User: I have a nanobody design against a winged helix-turn-helix transcriptional regulator from a Phycisphaerae bacterium.

Target: MKPSRRERNSAAGVQPIVARRGHQGGADEFAMIFVALGESTRLAIMQLLPRQAVCKDMYNVVELAQELGLTQPTVSHHLKLLREARLVKCRRQCNSLYFYVNQPAVLRWMAETKKRFGCC

Starting design: QVQLVESGGGLVQPGGSLRLSCVASGFTFDTSLANWFRQAPGKEREFVAGVVYEVNITYYADSVKGRFTVSRDDAKNTVYLQMNSLKPEDTGVYYCKRRIKNTREALWGQGTQVTVSS

Co-folded model of the target and the binder:
């Protein structure tokens, strides 16, 4: 039952107690998703990426940059922010990283948004 | 047979305007992304402008920002490129590319010639 980052943060050998930053600290994950989606290019990327890791439908950085008329560093930066918010995933294929939407995470975020802000 | 047909090209003086159209004929499909590309003789095809349909966000090459506007008329299944303040370096064959929603599959038009010359 270990977090996926256990090995990176194991310098102290224990879980950071700062998790007591309260629910505001824990709520930062929810806020991070709104920050990640609050930018027009990242919204566009989310609309173009497939919702499943289907080889013929996934994009790498070069292909996305070509489709949006952006530079590769710009697209790579946006994809990094989306990955950090856990909104996209990648698969390595033929020495290149290909991207798709983390649909389960989007659905959880939609449900949580409805719970907190919706009426029903 | 589904085809994209570009029209509206022609010969125009520097500083003039043209409006290109890209119409999908035959079978209709939902578009997720529409792009305009251009290719001058002896040069590689380059991105000009595009629109991501579901969020209606537009992108422009730096060389055309402020002069070109991409728009669409969904009832006519048409994408437009309004080109103002045309310069000789805008000369080339303009291609429309439209991506089918929920796939990476795309259709290309045959191109329309734009010539900006005195």
């Amino acid at each position: 039952m270990k977090p996926s980052r256990r090995e990176r943060n194991s310098a102290a050998g224990v879980q950071p107690i700062v998790a007591r930053r309260g629910h505001q600290g824990g709520a930062d994950e929810f806020a991070m998703i709104f920050v990640a989606l609050g930018e027009s290019t990242r919204l566009a990327i989310m609309q173009l990426l497939p919702r499943q890791a289907v080889c013929k439908d996934m994009y790498n950085v070069v292909e996305l940059a070509q489709e949006l008329g952006l530079t590769q560093p710009t697209v790579s930066h946006h994809l990094k922010l989306l990955r950090e918010a856990r909104l996209v995933k990648c698969r390595r294929q033929c020495n290149s990283l290909y991207f798709y939407v983390n649909q389960p995470a989007v659905l959880r975020w939609m449900a949580e948004t409805k719970k907190r802000f919706g009426c029903c | 047979q589904v085809q994209l047909v570009e029209s509206g090209g022609g010969l125009v003086q520097p500083g003039g305007s043209l409006r290109l159209s890209c119409v999908a004929s035959g079978f209709t499909f939902d578009t997720s992304l529409a792009n305009w590309f251009r290719q001058a003789p002896g040069k590689e095809r380059e991105f000009v402008a595009g629109v991501v349909y579901e969020v209606n966000i537009t992108y422009y090459a730096d060389s055309v920002k402020g002069r070109f506007t991409v728009s669409r008329d969904d009832a006519k299944n048409t994408v437009y490129l309004q080109m103002n303040s045309l310069k000789p370096e805008d000369t080339g064959v303009y291609y429309c590319k439209r991506r089918i929603k929920n796939t990476r599959e795309a259709l290309w038009g045959q191109g329309t010639q734009v010539t900006v010359s005195s």

How does it sit?

Advisor: The structures and binding outcomes here are all computed, not measured. Numbering runs sequentially along each chain, without an antibody scheme.

The binder's CDR2 lies along the target helix spanning S40 to L48. In CDR1, L33 rests against target L48 and E67, and N35 hydrogen-bonds to the E67 backbone. Framework F47 covers target L68 and G69. In CDR3, K97 and R104 form salt bridges with target E67 and E63, respectively.

User: I need a binder at least as good as the start. Is the R99F variant predicted to clear that bar?

Advisor: No, it is predicted to fall short. R99, in CDR3, lies against target Y59 and hydrogen-bonds to it. Phenylalanine cannot make that bond, which may matter in this setting, but the variant has no reliable pose to inspect.

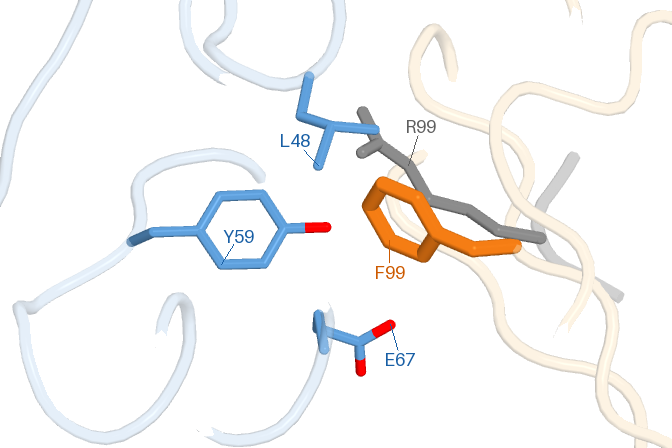
R99F overlaid on the earlier pose near target L48, Y59 and E67, with the old side chain gray, the new one orange and target residues blue. These views use one predicted model apiece and draw its polar contacts as dashes; some don't hold up in repeat predictions, and the text doesn't count them.

User: Is L33E expected to be a stronger binder?

Advisor: No, it is expected to be far weaker, and its placement is uncertain. Glutamate puts a negative charge where leucine meets hydrophobic L48 and acidic E67 on the target, probably a poor match for both.

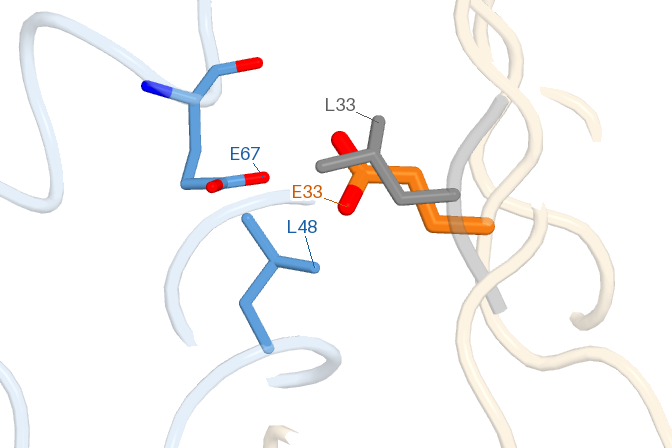
L33E beside target L48 and E67.

User: Does A106E bind less well in the predictions?

Advisor: No, it is predicted to bind better and becomes the current lead. A106, in CDR3, has no consistent target contact, and the new glutamate sits near the like charge of target E67. The contacts do not explain the gain.

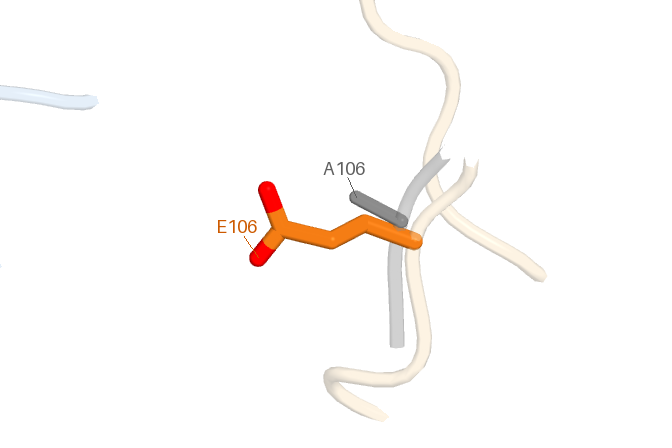
A106E, with no target residue close enough to draw.

User: Is modelled binding diminished by adding S32R?

Advisor: Yes, modelled binding is greatly diminished. S32, in CDR1, only grazes target L48. The much longer arginine may be hard to accommodate in this lead's arrangement, though no dependable pose emerges to confirm that.

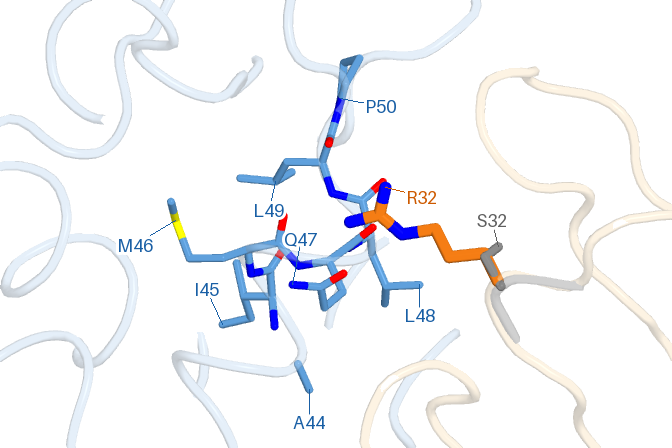
S32R overlaid on the earlier pose, beside target residues A44 through P50.

User: Is T103N predicted to at least match the current lead?

Advisor: No, the prediction falls short. T103, in CDR3, brushes target D57, and asparagine merely brushes K56 and D57. The amide finds no hydrogen-bond partner on the target, while binder V55 loses its contact with target A44.

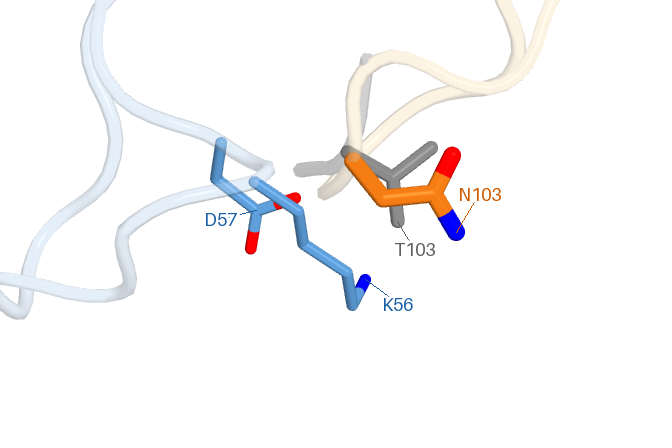
T103N near target K56 and D57.

User: Does V55Y give a stronger predicted binder?

Advisor: No, a weaker one in the model. V55, in CDR2, nestles against target A44 and Q47, whereas tyrosine keeps only Q47. Binder F37 gains contact with target G69, but L33 leaves target L48 and N35 loses its backbone hydrogen bond. The large ring seems to disturb a fit that suits compact valine.

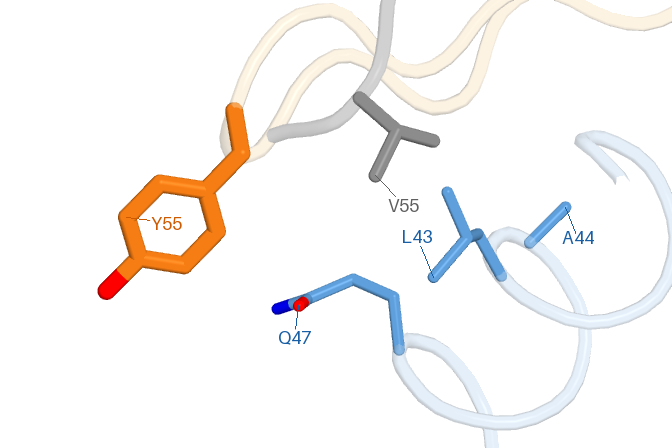
V55Y beside target L43, A44 and Q47.

User: Is T103P expected to bind less well than the current lead?

Advisor: Yes, it is expected to bind less well. Threonine's faint contact with target D57 disappears. That is little to lose, so proline's restriction of the loop backbone may matter more. Neither replacement improves on threonine.

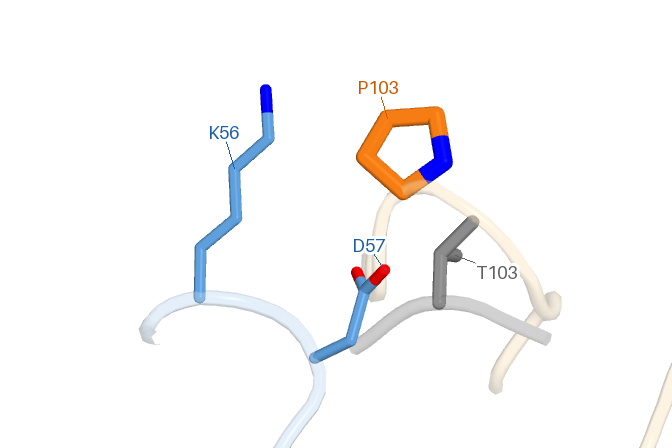
T103P near target K56 and D57, with the old binder overlaid on the new pose.

User: Does changing the binder's own tyrosine, with Y59I, diminish computed binding?

Advisor: Yes, computed binding drops. This CDR2 tyrosine hydrogen-bonds to target T41 and lies against A44, L68 and L70. Isoleucine retains only L68. It probably lacks the reach, as well as the hydroxyl, to span the two helices.

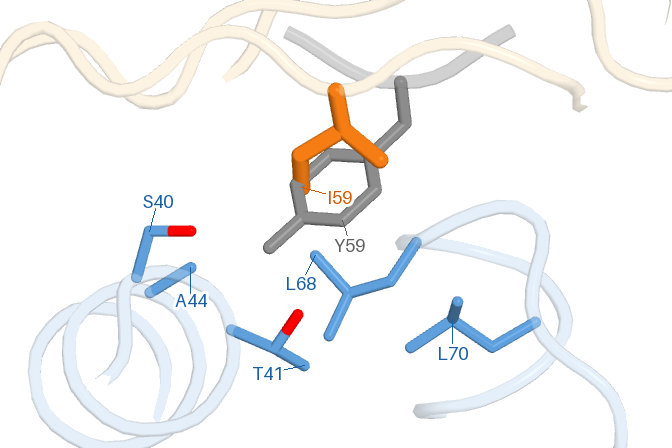
Binder Y59I among target S40, T41, A44, L68 and L70.

User: With A106E in place, does R99F clear the bar in the predictions?

Advisor: Yes, it is predicted to surpass it, so the current lead becomes R99F+A106E. In the preceding lead, R99 hydrogen-bonds to target Y59 and pairs with E67. Phenylalanine instead lies across target E63, Q66 and E67, and the pose shifts. Binder N35 now bonds to the target L68 backbone, while F37 and F47 reach target G69 and L70.

The same change hurts the starting design, so its value depends on E106, which may favor an arrangement that suits the ring.

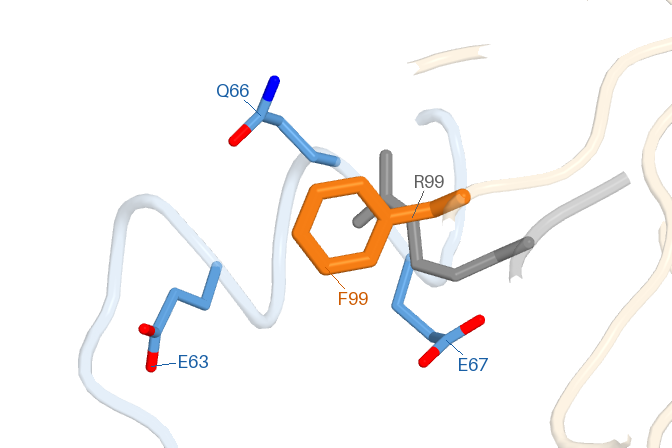
R99F against target E63, Q66 and E67, with the old binder overlaid on the new pose.

User: Is N35W a stronger binder by prediction?

Advisor: No, it is predicted to be much weaker, with no trustworthy pose. N35 hydrogen-bonds to the target backbone at L68 and G69, where a helix ends. Tryptophan is probably too bulky for that close approach.

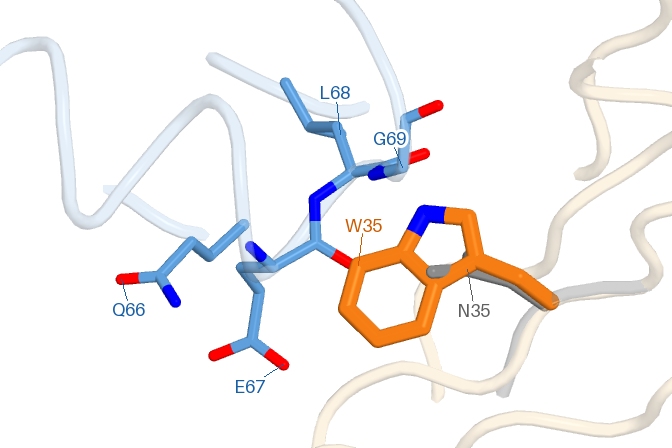
N35W overlaid on the earlier pose, near target Q66 through G69.

User: Does F99L bind less well in the model?

Advisor: Yes, far less well in the model, which cannot place it with confidence. Leucine is also hydrophobic, so that property alone seems insufficient. The broad, flat ring may cover target E63, Q66 and E67 in a way a branched chain cannot.

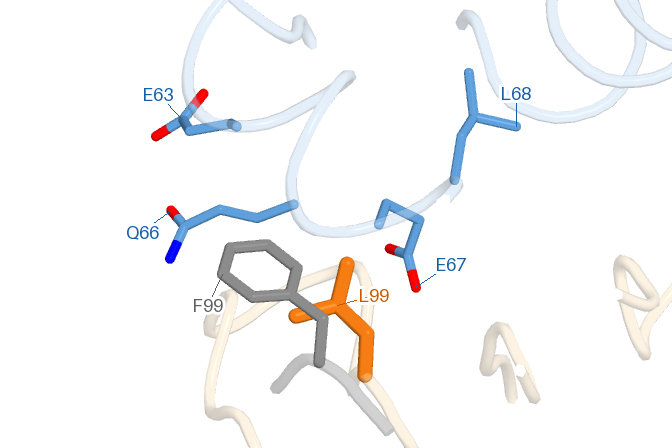
F99L overlaid on the earlier pose, near target E63, Q66, E67 and L68.

User: Is predicted binding diminished with K101I?

Advisor: Yes, predicted binding falls sharply, and the pose is unresolved. K101, in CDR3, hydrogen-bonds to the target backbone at K56 and M58, lies against target Y59 and forms a salt bridge with E63. Isoleucine has neither the length nor the charged tip, so it likely gives up an anchor.

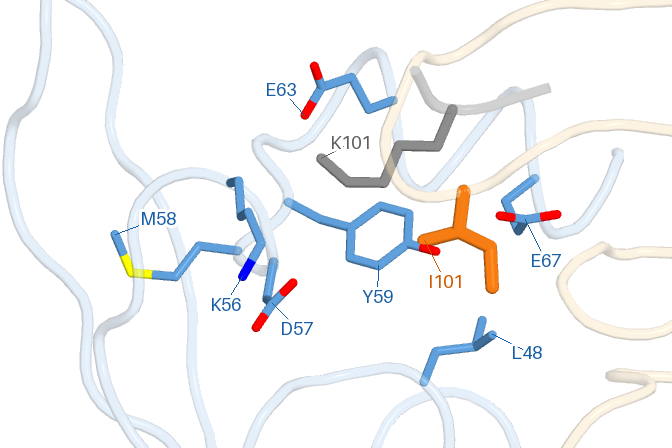
K101I overlaid on the earlier pose, near target K56, M58, Y59 and E63.

User: Is N35D expected to be at least as good as the current lead?

Advisor: No, it is expected to fall far short, without a credible pose. Aspartate is about the size of asparagine but cannot donate hydrogen bonds to the target's backbone carbonyls. Together with N35W, this suggests that the site needs both small size and a donor.

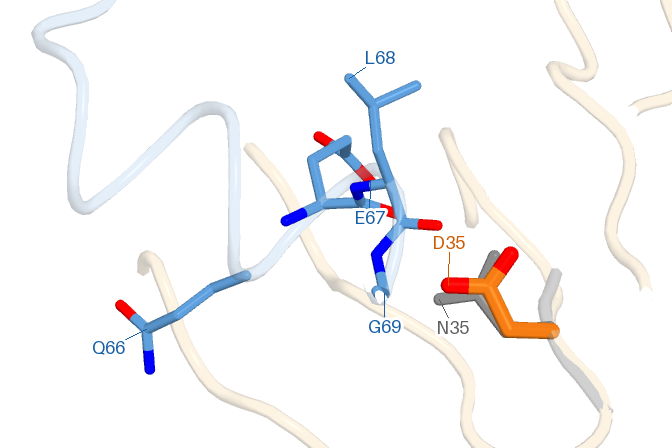
N35D overlaid on the earlier pose, near target Q66 through G69.

User: On the R99F+A106E lead, is S32R predicted to bind more strongly?

Advisor: Yes, it is predicted to be stronger, and S32R is carried forward. Serine here only skims target E67. Arginine extends along target L48 and hydrogen-bonds to the Q47 and L48 backbone and to target Y59. Binder E54 also gains a hydrogen bond to target Q47.

This change is very costly before R99F, so the shifted pose, or the removal of the other arginine, plausibly makes room for it.

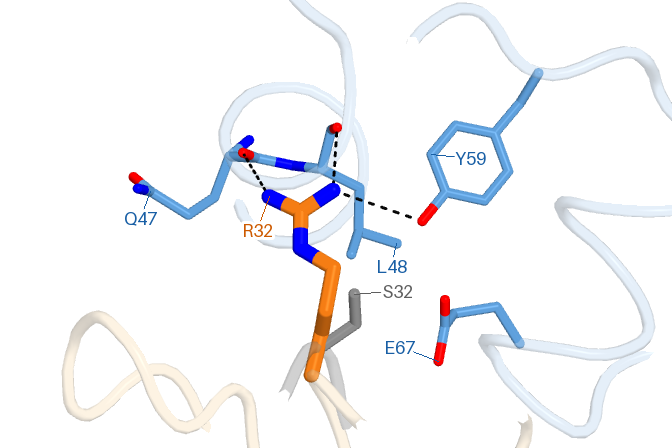
S32R among target Q47, L48, Y59 and E67.

User: Is E54L+R104N modelled as binding less well?

Advisor: Yes, it is modelled as binding much less well, with no convincing placement. Leucine cannot keep E54's hydrogen bond to target Q47, and asparagine cannot keep R104's salt bridge to target E63. Either loss could matter, and this variant does not separate them.

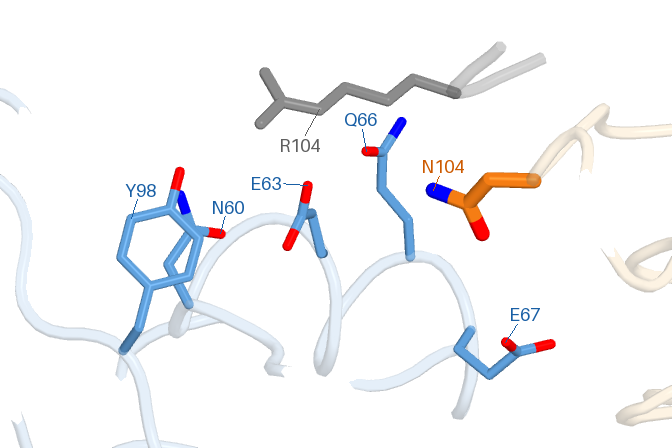
R104N overlaid on the earlier pose, near target N60, E63, Q66, E67 and Y98.

User: Does R32K+Y59M diminish the expected binding?

Advisor: Yes, expected binding is much reduced. Lysine still touches target L48 but makes none of arginine's hydrogen bonds. Binder Y59 in the lead contacts target S40, A44, L68 and L70 and bonds to the L68 backbone, while methionine only grazes T41 and L68. Both sites lose contacts, so neither change can be blamed alone.

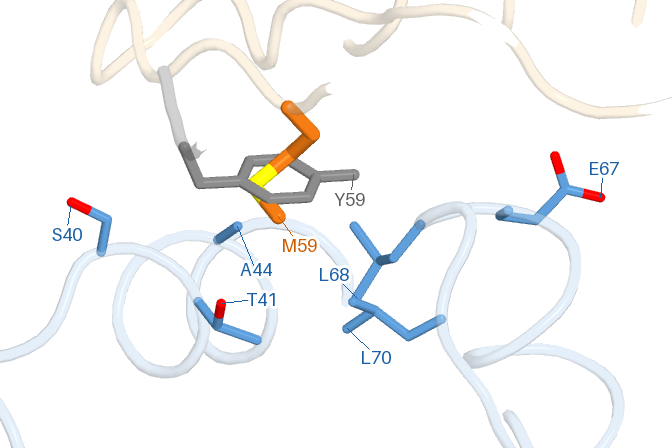
Binder Y59M near target S40, T41, A44, L68 and L70.

User: Does Y53W meet the current lead's standard in the predictions?

Advisor: No, it is predicted to fall below it. Neither ring at this CDR2 position holds a target contact, so the effect seems indirect. Binder R32 gains a salt bridge to target E67, but R32 and E54 lose hydrogen bonds to target Q47, and K101 loses one to target K56.

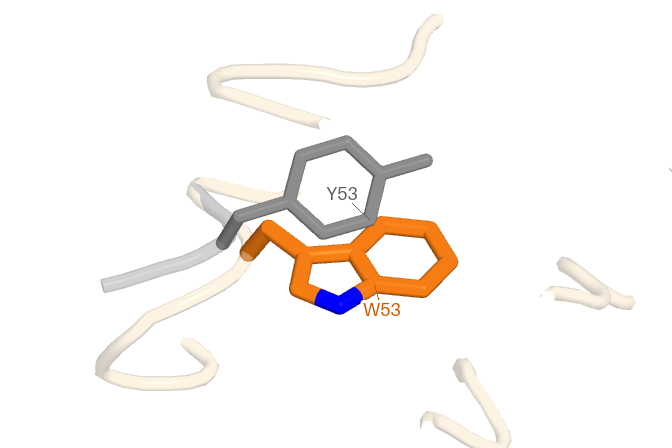
Y53W, with no target residue close enough to draw.

User: Is L33I+Y53W a stronger predicted binder?

Advisor: Yes, it is predicted to be stronger and becomes the current lead. I33 touches target L48, E67 and L68, just as leucine does. W53 stays off the target, and R32 loses its bond to target Y59, so the contacts do not account for the gain. Since Y53W alone is worse, L33I helps alongside W53, but its effect on its own is unknown.

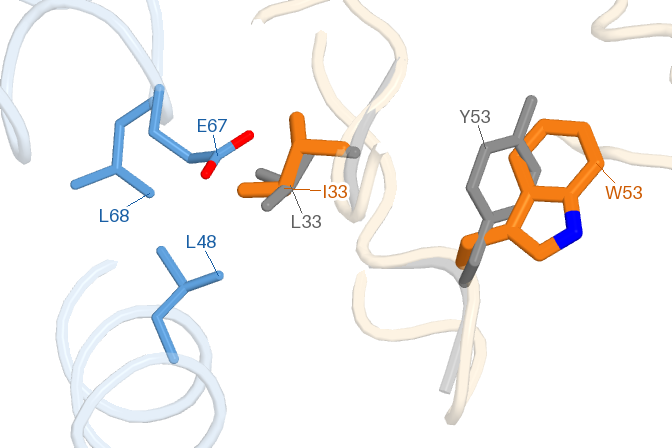
L33I+Y53W, shown with target L48, E67 and L68.

User: Is R104L computed to bind less well than that lead?

Advisor: Yes, it is computed to bind far less well. R104 forms a salt bridge with target E63 and a hydrogen bond with Y98, while leucine keeps no lasting contact. Binder R32 and K101 also lose backbone bonds to the target, suggesting that this arginine steadies the wider interface.

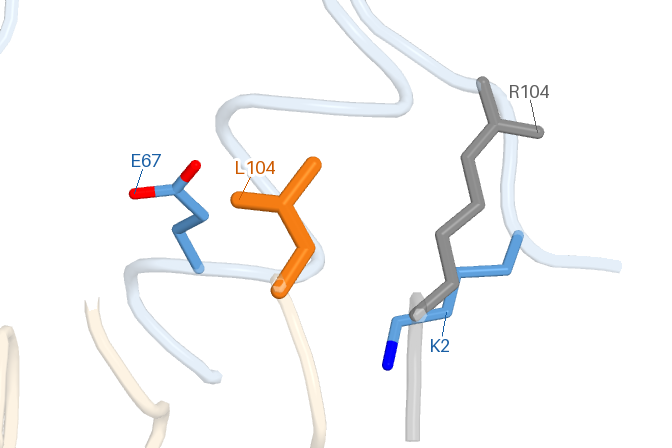
R104L with target K2 and E67, the old binder overlaid on the new pose.

User: Which design comes out best overall?

Advisor: S32R+L33I+Y53W+R99F+A106E, which is predicted to bind far better than the start and has a confidently modelled interface. In it, E106 hydrogen-bonds to target Q66.

Final design: QVQLVESGGGLVQPGGSLRLSCVASGFTFDTRIANWFRQAPGKEREFVAGVVWEVNITYYADSVKGRFTVSRDDAKNTVYLQMNSLKPEDTGVYYCKRFIKNTREELWGQGTQVTVSS

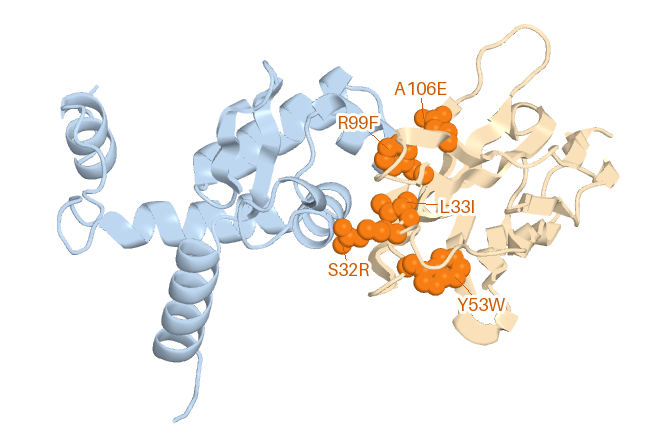
The whole final complex, with the target pale blue, the binder pale orange and the side chains that differ from the start as orange spheres.

User: What does this target want from a binder?

Advisor: The predictions favor hydrophobic cover over target A44, L48, L68 and L70, supplied by binder I33, F47, Y59 and their CDR2 neighbors, with a compact valine at 55. They favor long, positive side chains at binder 101 and 104, facing target E63, and a small hydrogen-bond donor at 35 for the backbone around target L68. Phenylalanine at 99 helps once E106 is present, and arginine at 32 helps once F99 joins it.

They disfavor negative charge at binder 33 or 35, large rings at 35 or 55, aliphatic replacements at 59, 99, 101 or 104, and asparagine or proline at 103. W53 is favored only together with I33, so each change is best judged in the design that will carry it.